# Antibody mutations against an ANTAR domain-containing protein

The target was an ANTAR domain-containing protein from Pseudonocardia.

Target sequence: MAGTLVDLGPARENGAATDEDLRARVEQLESALRSRPVIEQAKGMLMQSQRCTEDAAFRLLIGISQAVNRKLRDIAAEIVDSLSAGQPIPEDAARALAAERAQAARRDGDGAPRR

Starting Fv, numbered sequentially along each chain: VH: DVQLQESGPSLVKPSQTLSLTCSVTGDSSSIDSVSWIRKFPGNRLEYMGFVEDDGVTLYNPSLKSRISITRDTSKNQYYLDLNSVTTEDTATYYCANRPPYYWGQGTLVTVSA VL: DIVLTQSPATLSVTPGNSVSLSCRASQSVEDFLHWYQQKSHESPRLLIKYASTRHSGIPSRFSGSGSGTDFTLSINSVETEDFGMYFCQQQRGALITFGGGTKLEIK

A model of the two together, with the target as the first chain:
Amino acid sequence: MAGTLVDLGPARENGAATDEDLRARVEQLESALRSRPVIEQAKGMLMQSQRCTEDAAFRLLIGISQAVNRKLRDIAAEIVDSLSAGQPIPEDAARALAAERAQAARRDGDGAPRR
Amino acid sequence: DVQLQESGPSLVKPSQTLSLTCSVTGDSSSIDSVSWIRKFPGNRLEYMGFVEDDGVTLYNPSLKSRISITRDTSKNQYYLDLNSVTTEDTATYYCANRPPYYWGQGTLVTVSA
Amino acid sequence: DIVLTQSPATLSVTPGNSVSLSCRASQSVEDFLHWYQQKSHESPRLLIKYASTRHSGIPSRFSGSGSGTDFTLSINSVETEDFGMYFCQQQRGALITFGGGTKLEIK
Repeated sequence: MAGTLVDLGPARENGAATDEDLRARVEQLESALRSRPVIEQAKGMLMQSQRCTEDAAFRLLIGISQAVNRKLRDIAAEIVDSLSAGQPIPEDAARALAAERAQAARRDGDGAPRR
Repeated sequence: DVQLQESGPSLVKPSQTLSLTCSVTGDSSSIDSVSWIRKFPGNRLEYMGFVEDDGVTLYNPSLKSRISITRDTSKNQYYLDLNSVTTEDTATYYCANRPPYYWGQGTLVTVSA
Repeated sequence: DIVLTQSPATLSVTPGNSVSLSCRASQSVEDFLHWYQQKSHESPRLLIKYASTRHSGIPSRFSGSGSGTDFTLSINSVETEDFGMYFCQQQRGALITFGGGTKLEIK
């Protein structure tokens, strides 16, 4: 699974880029960049706690977000706050994390398991 | 209630960029993420990606090099741009909330020479 | 990607009879599976969320069951308005995916 935190994509060709269009793209980029630090912190904490790659940690975060219908930034912030305070994350997010880890481990071990 | 409506051209030539707009009306404050989904001839559905109201996006990896999903929250509009289209991109395109419980009416885009 | 396989591809039924539609996932999606109906020239309509919870306004003749990898949508006493396409959709994985659909048609 490949995803991105910030992606403006190619410029729109059918509509002429207006000053308003460019401002909207800048605002989207700036807003996503404000969310990026907490998301990167959550990825790092998950990499350590789950002993997984950065891509696997990102897939875990996205999977939790999809399963509990919450924005990625908000899930990331809860994970960072809980783990920093030594407290458990919310139960529904913990169940989603455990299930996503099982799915991510299957993707990462896409061969027969080794002893 | 919230309503989503797709708009844009119905015919696009190969190698051009397909650009669509999703307009959100009604109780738009309940929408914090918009998804784009397409249905090919033969009824196959493909989730293309989403954008959150803070600008965070996720794209289907099959489209990553060609797709852009953006938003203008002051207009309650969301945009899909798909570059370098081929006839295989002919489909009905929908916007929806996330998860995609509520869908727009859809707009058929045909890619042909 | 989590692949959803729906069967049968086409199901012919006489109105008044009951049917079951199958959706199988390539890996467990727990209960994070939804069912949609799409009639000709309409957009998809959510029927069942989380495997078994009917969405608001959906008639009780629709019901869903299953968990993990095997799911069933049941339509008790099919009505003429029920003919059309039915899709399952999962949101357990990072990428949302849909099944290939089952066409419900009059026999």

All structures and mutation effects described here were computed predictions, not measurements.

## Trial 1: VH F50→G + VL Q27→R + VL G93→L

All three original residues made only glancing contact: VH F50 with target Q66, VL Q27 with target Q103 and R106, and VL G93 with target G63, Q66, E100 and Q103. The variant ranked far lower than the starting design and was dropped. It could not be placed reliably on the target. Removing an aromatic ring may have left a cavity, or leucine may have crowded CDR-L3.

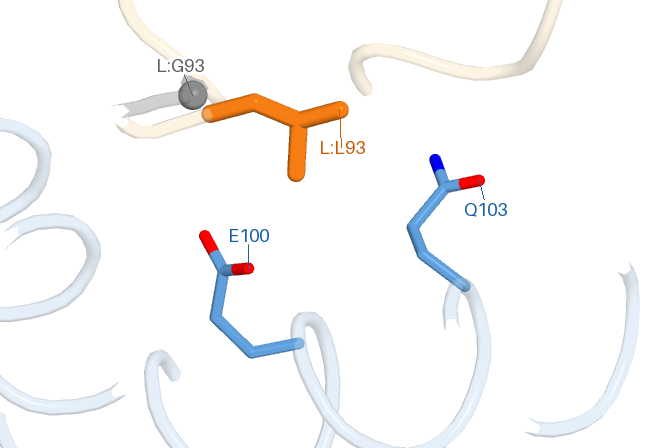
VL G93→L near target E100 and Q103, with the old side chain gray, the new one orange and target residues blue. Only one of the repeated predictions is pictured each time, with dashes for its possible hydrogen bonds; the text follows the consensus of the predictions, so the two can differ.

## Trial 2: VH R98→P + VH P99→G + VL Q91→N

VH R98 hydrogen-bonded to target S65 and Q66, VH P99 rested against target N69, and VL Q91 bonded to target N69 and the Q66 backbone. Replacing them gave a much poorer predicted binder, so the starting design stayed. No dependable binding geometry emerged. Proline cannot donate arginine's hydrogen bonds and restricts the loop's shape, which plausibly contributed.

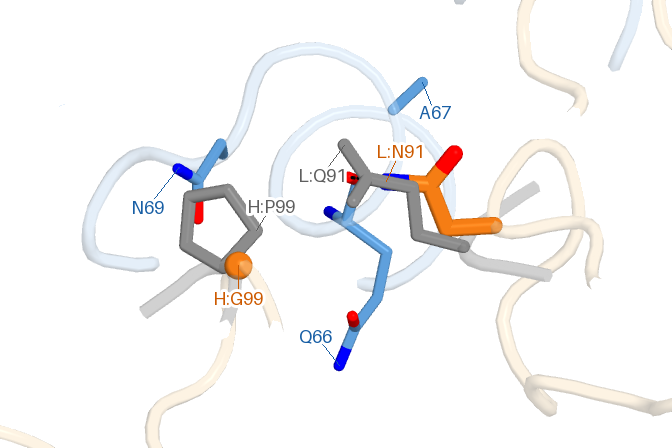
VL Q91→N + VH P99→G beside target Q66, A67 and N69.

## Trial 3: VH P99→L + VL R92→H

VH P99 lay against target N69, while VL R92 touched target A96 and A99 and bonded to the A96 backbone. Predicted binding was essentially unchanged, and the mutations were not kept. Leucine preserved the contact with target N69, and histidine the one with target A99. Several hydrogen bonds disappeared, perhaps offset by new VH contacts with target A2, T4 and N69.

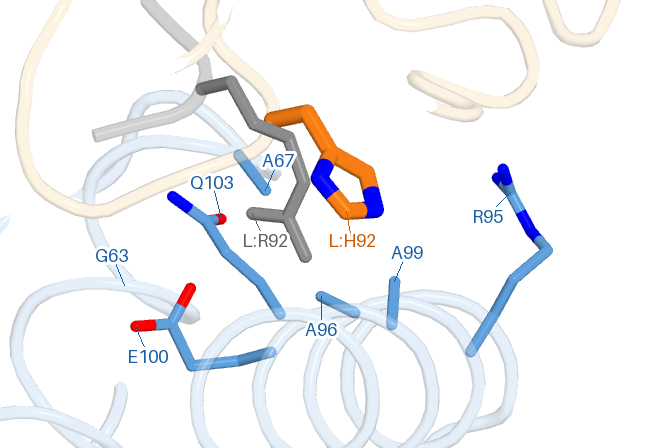
VL R92→H among target residues including A96, A99 and Q103.

## Trial 4: VH P99→G + VL E30→Y + VL Q91→S

VH P99 and VL Q91 both met target N69, the glutamine also bonding to the target Q66 backbone, while VL E30 only grazed target A99. This variant was predicted to bind more tightly and became the best design so far.

The backbone of VH G99 now hydrogen-bonded to target N69, and that of VL S91 to the target A67 backbone. VL Y30 packed against target A99, and VH R98 moved from target S65 and Q66 to N69 and R70. Smaller residues probably let the main chains approach each other, though no single mutation can be credited. The result also suggested that VH G99 alone had not caused the loss in trial 2.

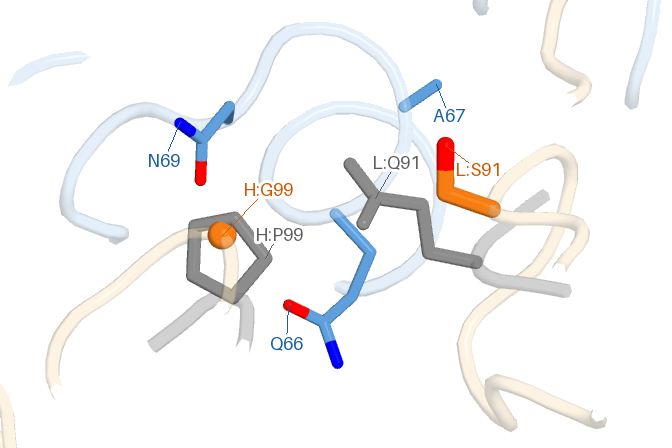
VL Q91→S + VH P99→G beside target Q66, A67 and N69.

## Trial 5: VH Y59→L + VL F32→Y

VH Y59 contacted target D7, and VL F32 sat against target A67, R95 and A96. The pair ranked higher and was carried forward. VL Y32 kept the packing on target A67 and A96 and added a hydrogen bond to the A96 backbone, while VH L59 made a main-chain bond with target A2. Tyrosine likely suited this site because its ring could cover the alanines while its hydroxyl reached a carbonyl, but its effect was not isolated.

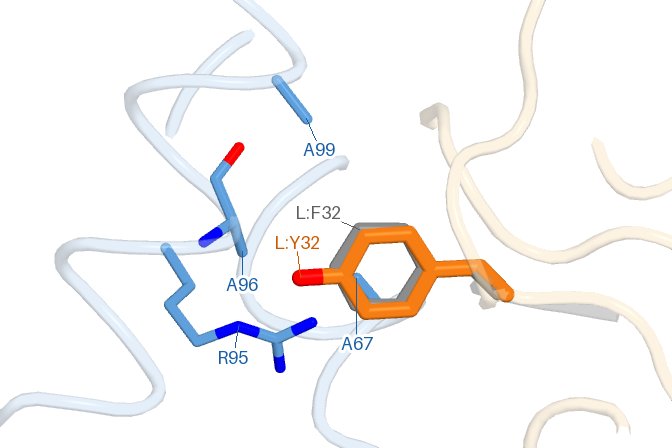
VL F32→Y with target A67, R95, A96 and A99.

## Trial 6: VH E52→I + VH V56→T + VL Y50→V

VH E52 lay along target K71 and bonded to the target L72 backbone, VH V56 packed against that leucine, and VL Y50 bonded to the target A67 backbone. The combination was expected to hurt binding severely and was discarded. Its position on the target was uncertain. The isoleucine and valine side chains could not replace those hydrogen bonds, and threonine added polarity to a hydrophobic contact, so any of the three may have been costly.

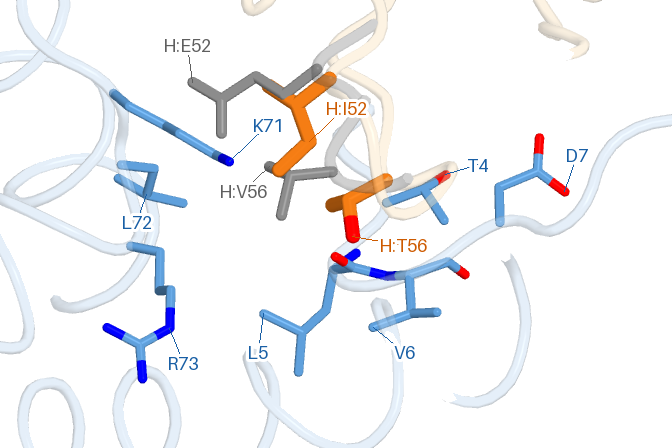
VH V56→T + VH E52→I laid onto the earlier design's pose, near target V6, K71, L72 and R73.

## Trial 7: VL D31→N + VL S91→N

VL D31 had no consistent target contact, whereas VL S91 shared a backbone hydrogen bond with target A67. With two asparagines the design was predicted to bind worse, and neither was kept. VL N91 engaged target Q66 instead, and VL I96 lost its packing on that residue. The larger side chain may have disturbed the close fit that serine allowed.

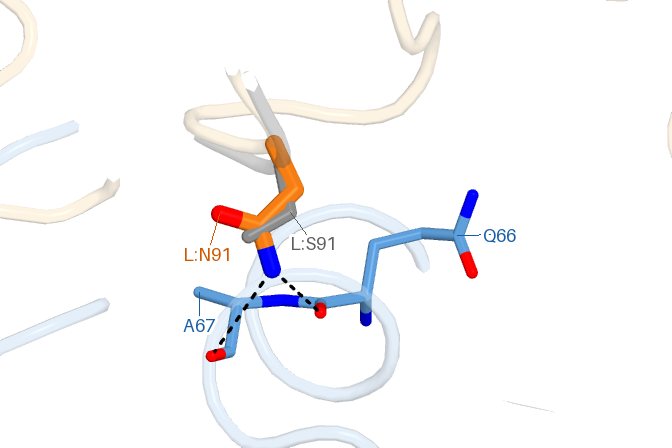
VL S91→N next to target Q66 and A67.

## Trial 8: VH L58→Q + VL R92→Q + VL G93→Y

VH L58 touched target M1 and I62. VL R92 contacted target Q103 and bonded to the target A99 backbone, and the VL G93 backbone bonded to target E100. The variant ranked lower and was set aside. VH Q58 still met target I62, VL Q92 packed against target A99, and VL Y93 against target E100 and Q103. Both CDR-L3 hydrogen bonds were gone, as were several VH contacts with the target's N-terminus, and the new packing apparently did not compensate.

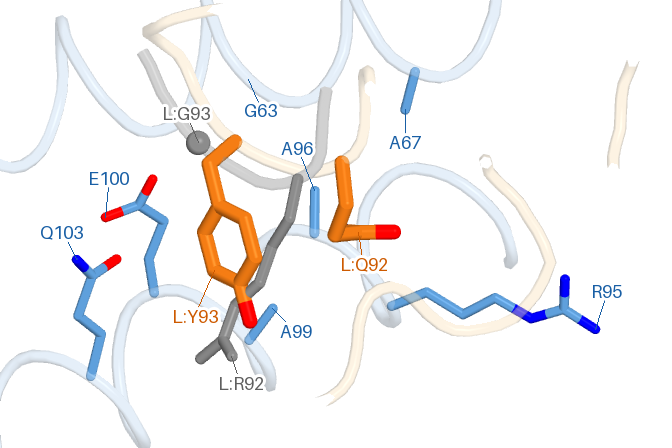
VL R92→Q + VL G93→Y facing target A96, A99, E100 and Q103.

## Trial 9: VH G55→A + VH T57→G

VH G55 brushed target T4, L5 and D7, and VH T57 formed a main-chain bond with target T4. The ranking hardly moved, leaving the best design so far in place. Both new residues touched the target only lightly. Backbone bonds to target A2, T4 and Q28 were lost, possibly balanced by VH V56 reaching target I39 and VL Q27 bonding to target Q103.

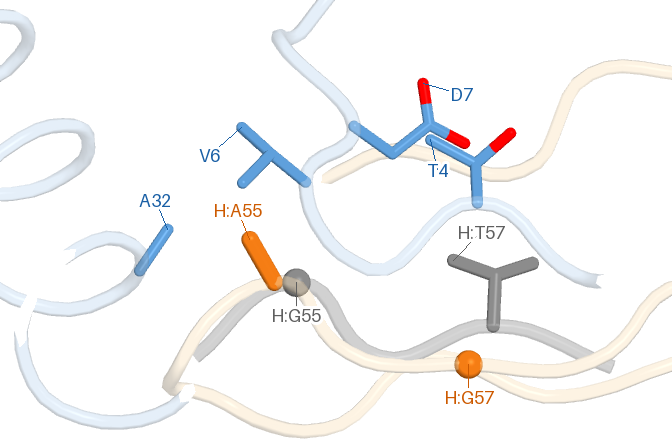
VH T57→G + VH G55→A near target T4, V6, D7 and A32.

## Trial 10: VH D32→L + VH E52→T + VH G99→Y

VH D32 and VH E52 both lay against target K71, the glutamate also bonding to the target L72 backbone, and VH G99 bonded to target N69. Predicted binding was far weaker, and the mutations were dropped. With no reliable complex to inspect, one possible cause was the removal of two acids beside a lysine. Tyrosine may also have crowded CDR-H3, although leucine had been tolerated there in an earlier background.

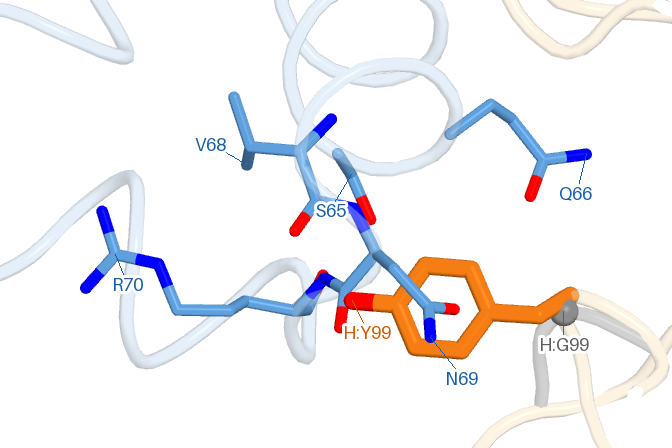
VH G99→Y laid onto the earlier design's pose, near target Q66, V68, N69 and R70.

## Trial 11: VH D54→E + VH G55→S

VH D54 packed against and hydrogen-bonded to target S35, while VH G55 skimmed target T4, L5 and D7. The result was a better predicted binder and became the best design so far.

VH E54 now reached target V6 and Q28, and VH S55 lightly touched target S35, I39 and F58. VH E52 gained a bond to the target R73 backbone, and VH R98 gained bonds to target N69. The VH D53 salt bridge moved from target K71 to R73, and backbone bonds to target A2 and T4 were lost. The benefit may have come from this wider resettling more than from either new side chain.

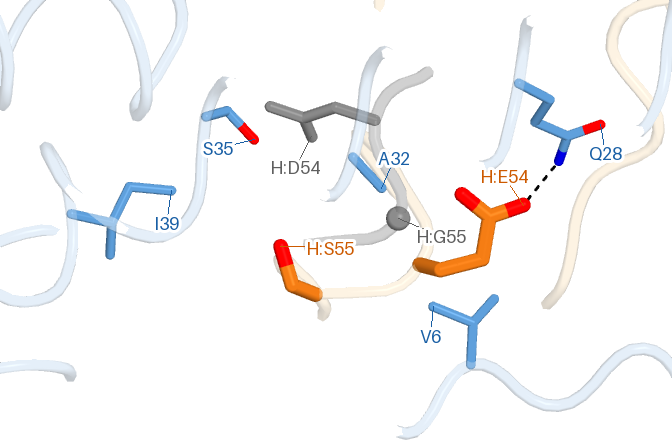
VH D54→E + VH G55→S near target V6, Q28, S35 and I39, with the old binder laid onto the new pose.

## Trial 12: VL S28→N + VL G93→Y

VL S28 just reached target Q103, and VL G93 lay lightly against target G63, Q66 and E100. This pair ranked far lower and was not retained. VL N28 made no lasting contact. VL Y93 packed against and bonded to target Q103, but VL Q27 lost that residue and VH R98 lost its bonds to target N69. As in trials 1 and 8, a bulky replacement for VL G93 accompanied a decline, suggesting that the loop needed glycine's small size or flexibility.

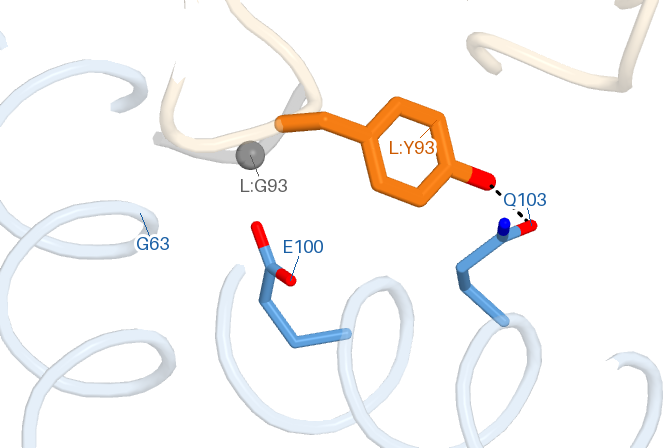
VL G93→Y with target G63, E100 and Q103.

## Trial 13: VH D53→T + VH G99→D + VL Y32→R

VH D53 formed a salt bridge with target R73, VH G99 bonded to target N69, and VL Y32 covered target A67 and A96. The variant was predicted to bind much worse and was discarded. Its binding geometry was unresolved. Threonine could not keep the salt bridge, and arginine would have brought charge to an alanine patch near target R95, so either may have contributed, as may the loss of glycine.

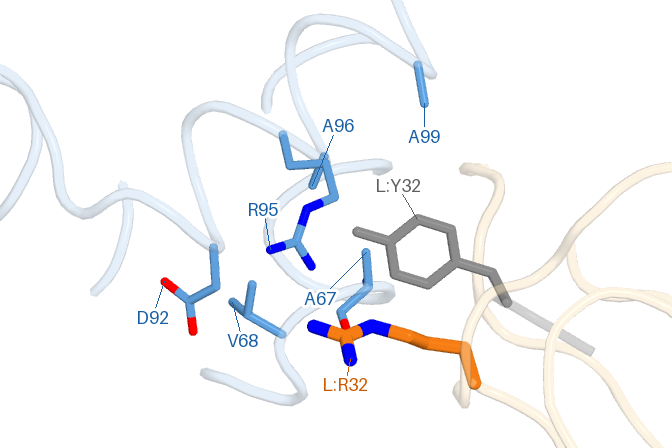
VL Y32→R among target residues including A67, D92, R95 and A96.

## Trial 14: VH V56→I + VH T57→H + VH R98→M

VH V56 rested on target L72, VH T57 grazed target F58 and I62, and VH R98 lay along target N69 and R70, bonding to the asparagine's side chain and backbone. Together the mutations were expected to hurt greatly, and none was kept. No trustworthy placement was found. Methionine retained much of arginine's length but lacked its hydrogen-bond donors, a likely liability consistent with trial 2, although neither trial changed VH R98 alone.

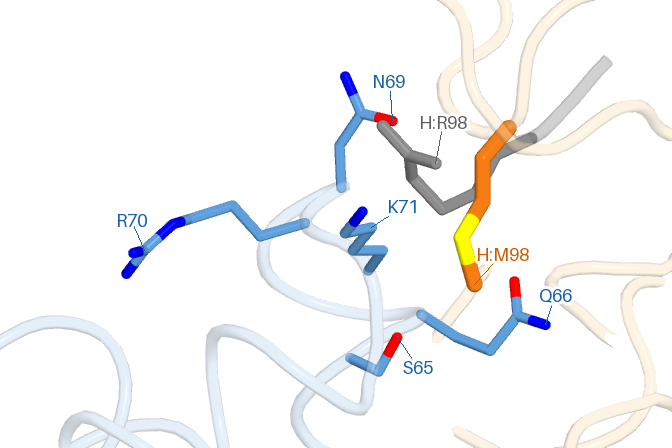
VH R98→M beside target S65, Q66, N69, R70 and K71.

## Trial 15: VL D31→G + VL L95→I

VL D31 made only marginal contact with target R95, as did VL L95 with target R59. The design ranked far lower and was dropped. VL G31 had no stable contact, VL I95 still grazed target R59, and VH D53 regained its salt bridge with target K71. VL I96 lost its packing on target Q66, as in trial 7, but these modest changes did not explain so large a fall.

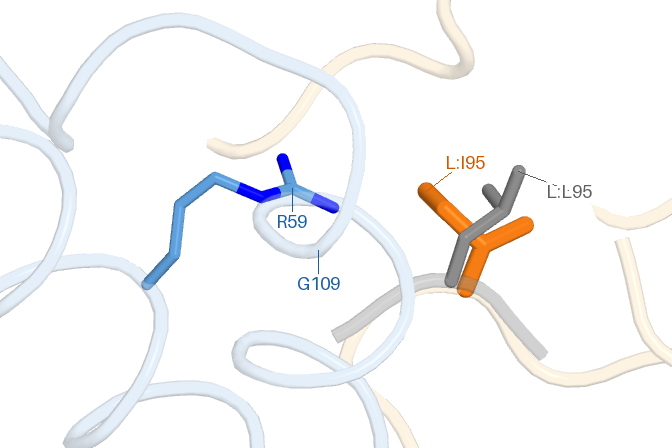
VL L95→I near target R59 and G109.

## Trial 16: VH E54→D + VH L58→F

VH E54 contacted target V6 and Q28, and VH L58 packed against target I62. Predicted binding stayed about level, so the best design so far stood. The restored aspartate bonded to target S35 again, and phenylalanine kept the contact with target I62, which seemed to accept either hydrophobic partner. Gains and losses along target N69 to R73 may have cancelled out.

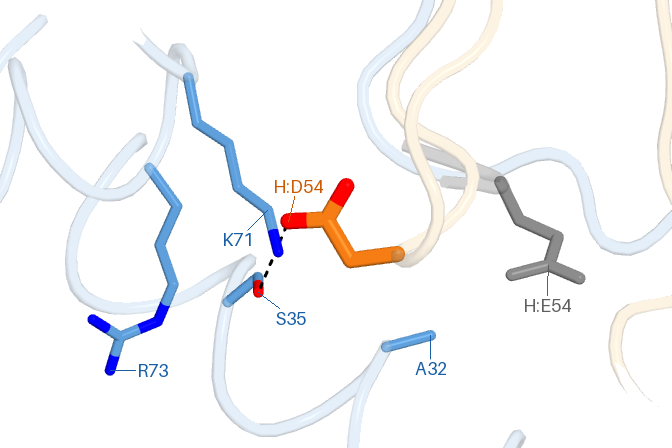
VH E54→D near target A32, S35, K71 and R73, with the old binder laid onto the new pose.

## Trial 17: VH S55→G + VH L58→F

VH S55 lightly touched target S35, I39 and F58, while VH L58 sat on target I62. This variant ranked about the same and was not adopted. VH G55 made no regular contact, VH F58 stayed on target I62, and VH D53 and VH E54 both formed salt bridges with target K71. Taken with trial 16, this suggested that neither mutation from trial 11 was individually essential, at least alongside VH F58.

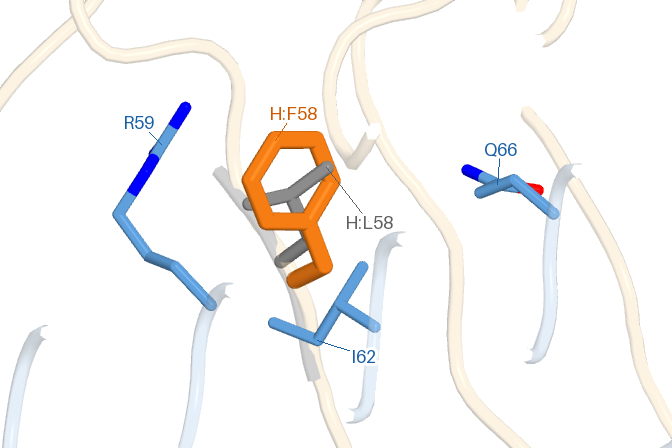
VH L58→F with target R59, I62 and Q66.

## VH D54→E + G55→S + Y59→L + P99→G and VL E30→Y + F32→Y + Q91→S

The best design overall came from trial 11 and included the mutations of trials 4 and 5. It ranked far higher than the starting design, and its interface was predicted with confidence.

Final Fv: VH: DVQLQESGPSLVKPSQTLSLTCSVTGDSSSIDSVSWIRKFPGNRLEYMGFVEDESVTLLNPSLKSRISITRDTSKNQYYLDLNSVTTEDTATYYCANRGPYYWGQGTLVTVSA VL: DIVLTQSPATLSVTPGNSVSLSCRASQSVYDYLHWYQQKSHESPRLLIKYASTRHSGIPSRFSGSGSGTDFTLSINSVETEDFGMYFCQQSRGALITFGGGTKLEIK

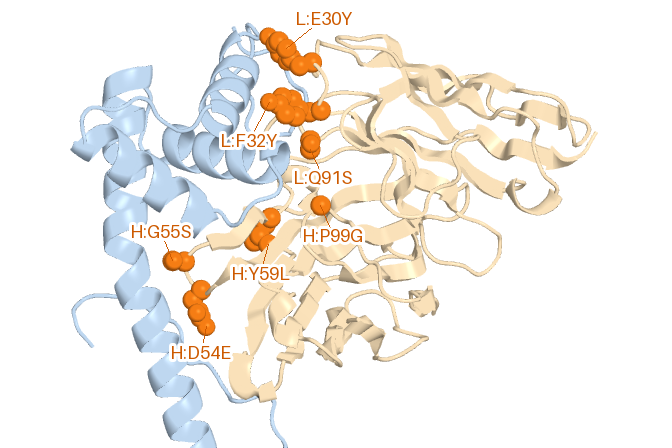
The whole final complex, with the target pale blue, the binder pale orange and side chains that differ from the start as orange spheres.

The predictions favored a binder that closely followed target Q66 to R73 and hydrogen-bonded to its backbone. Small residues, VH G99 and VL S91, suited target N69 and A67, supported by the long hydrogen-bond donor VH R98 and by VL Y50. Acidic VH D32, E52 and D53 complemented target K71 and R73.

Around that core, the preferred designs placed aromatic VL Y30 and Y32 on the patch formed by target A67, A96 and A99. Hydrophobic side chains served at VH 56 against target L72, at VH 50 and 58 against target I62, and at VL 96 against target Q66. VH 54, 55 and 57 tolerated some variation, and bonds to the target's N-terminus appeared dispensable.

The predictions disfavored bulk at VL 93, asparagine at VL 91, removal of the acids at VH 32, 52 and 53, and replacement of VH R98, VL D31 or VL Y32. Because every trial combined mutations, these cautions remained inferences about the individual positions.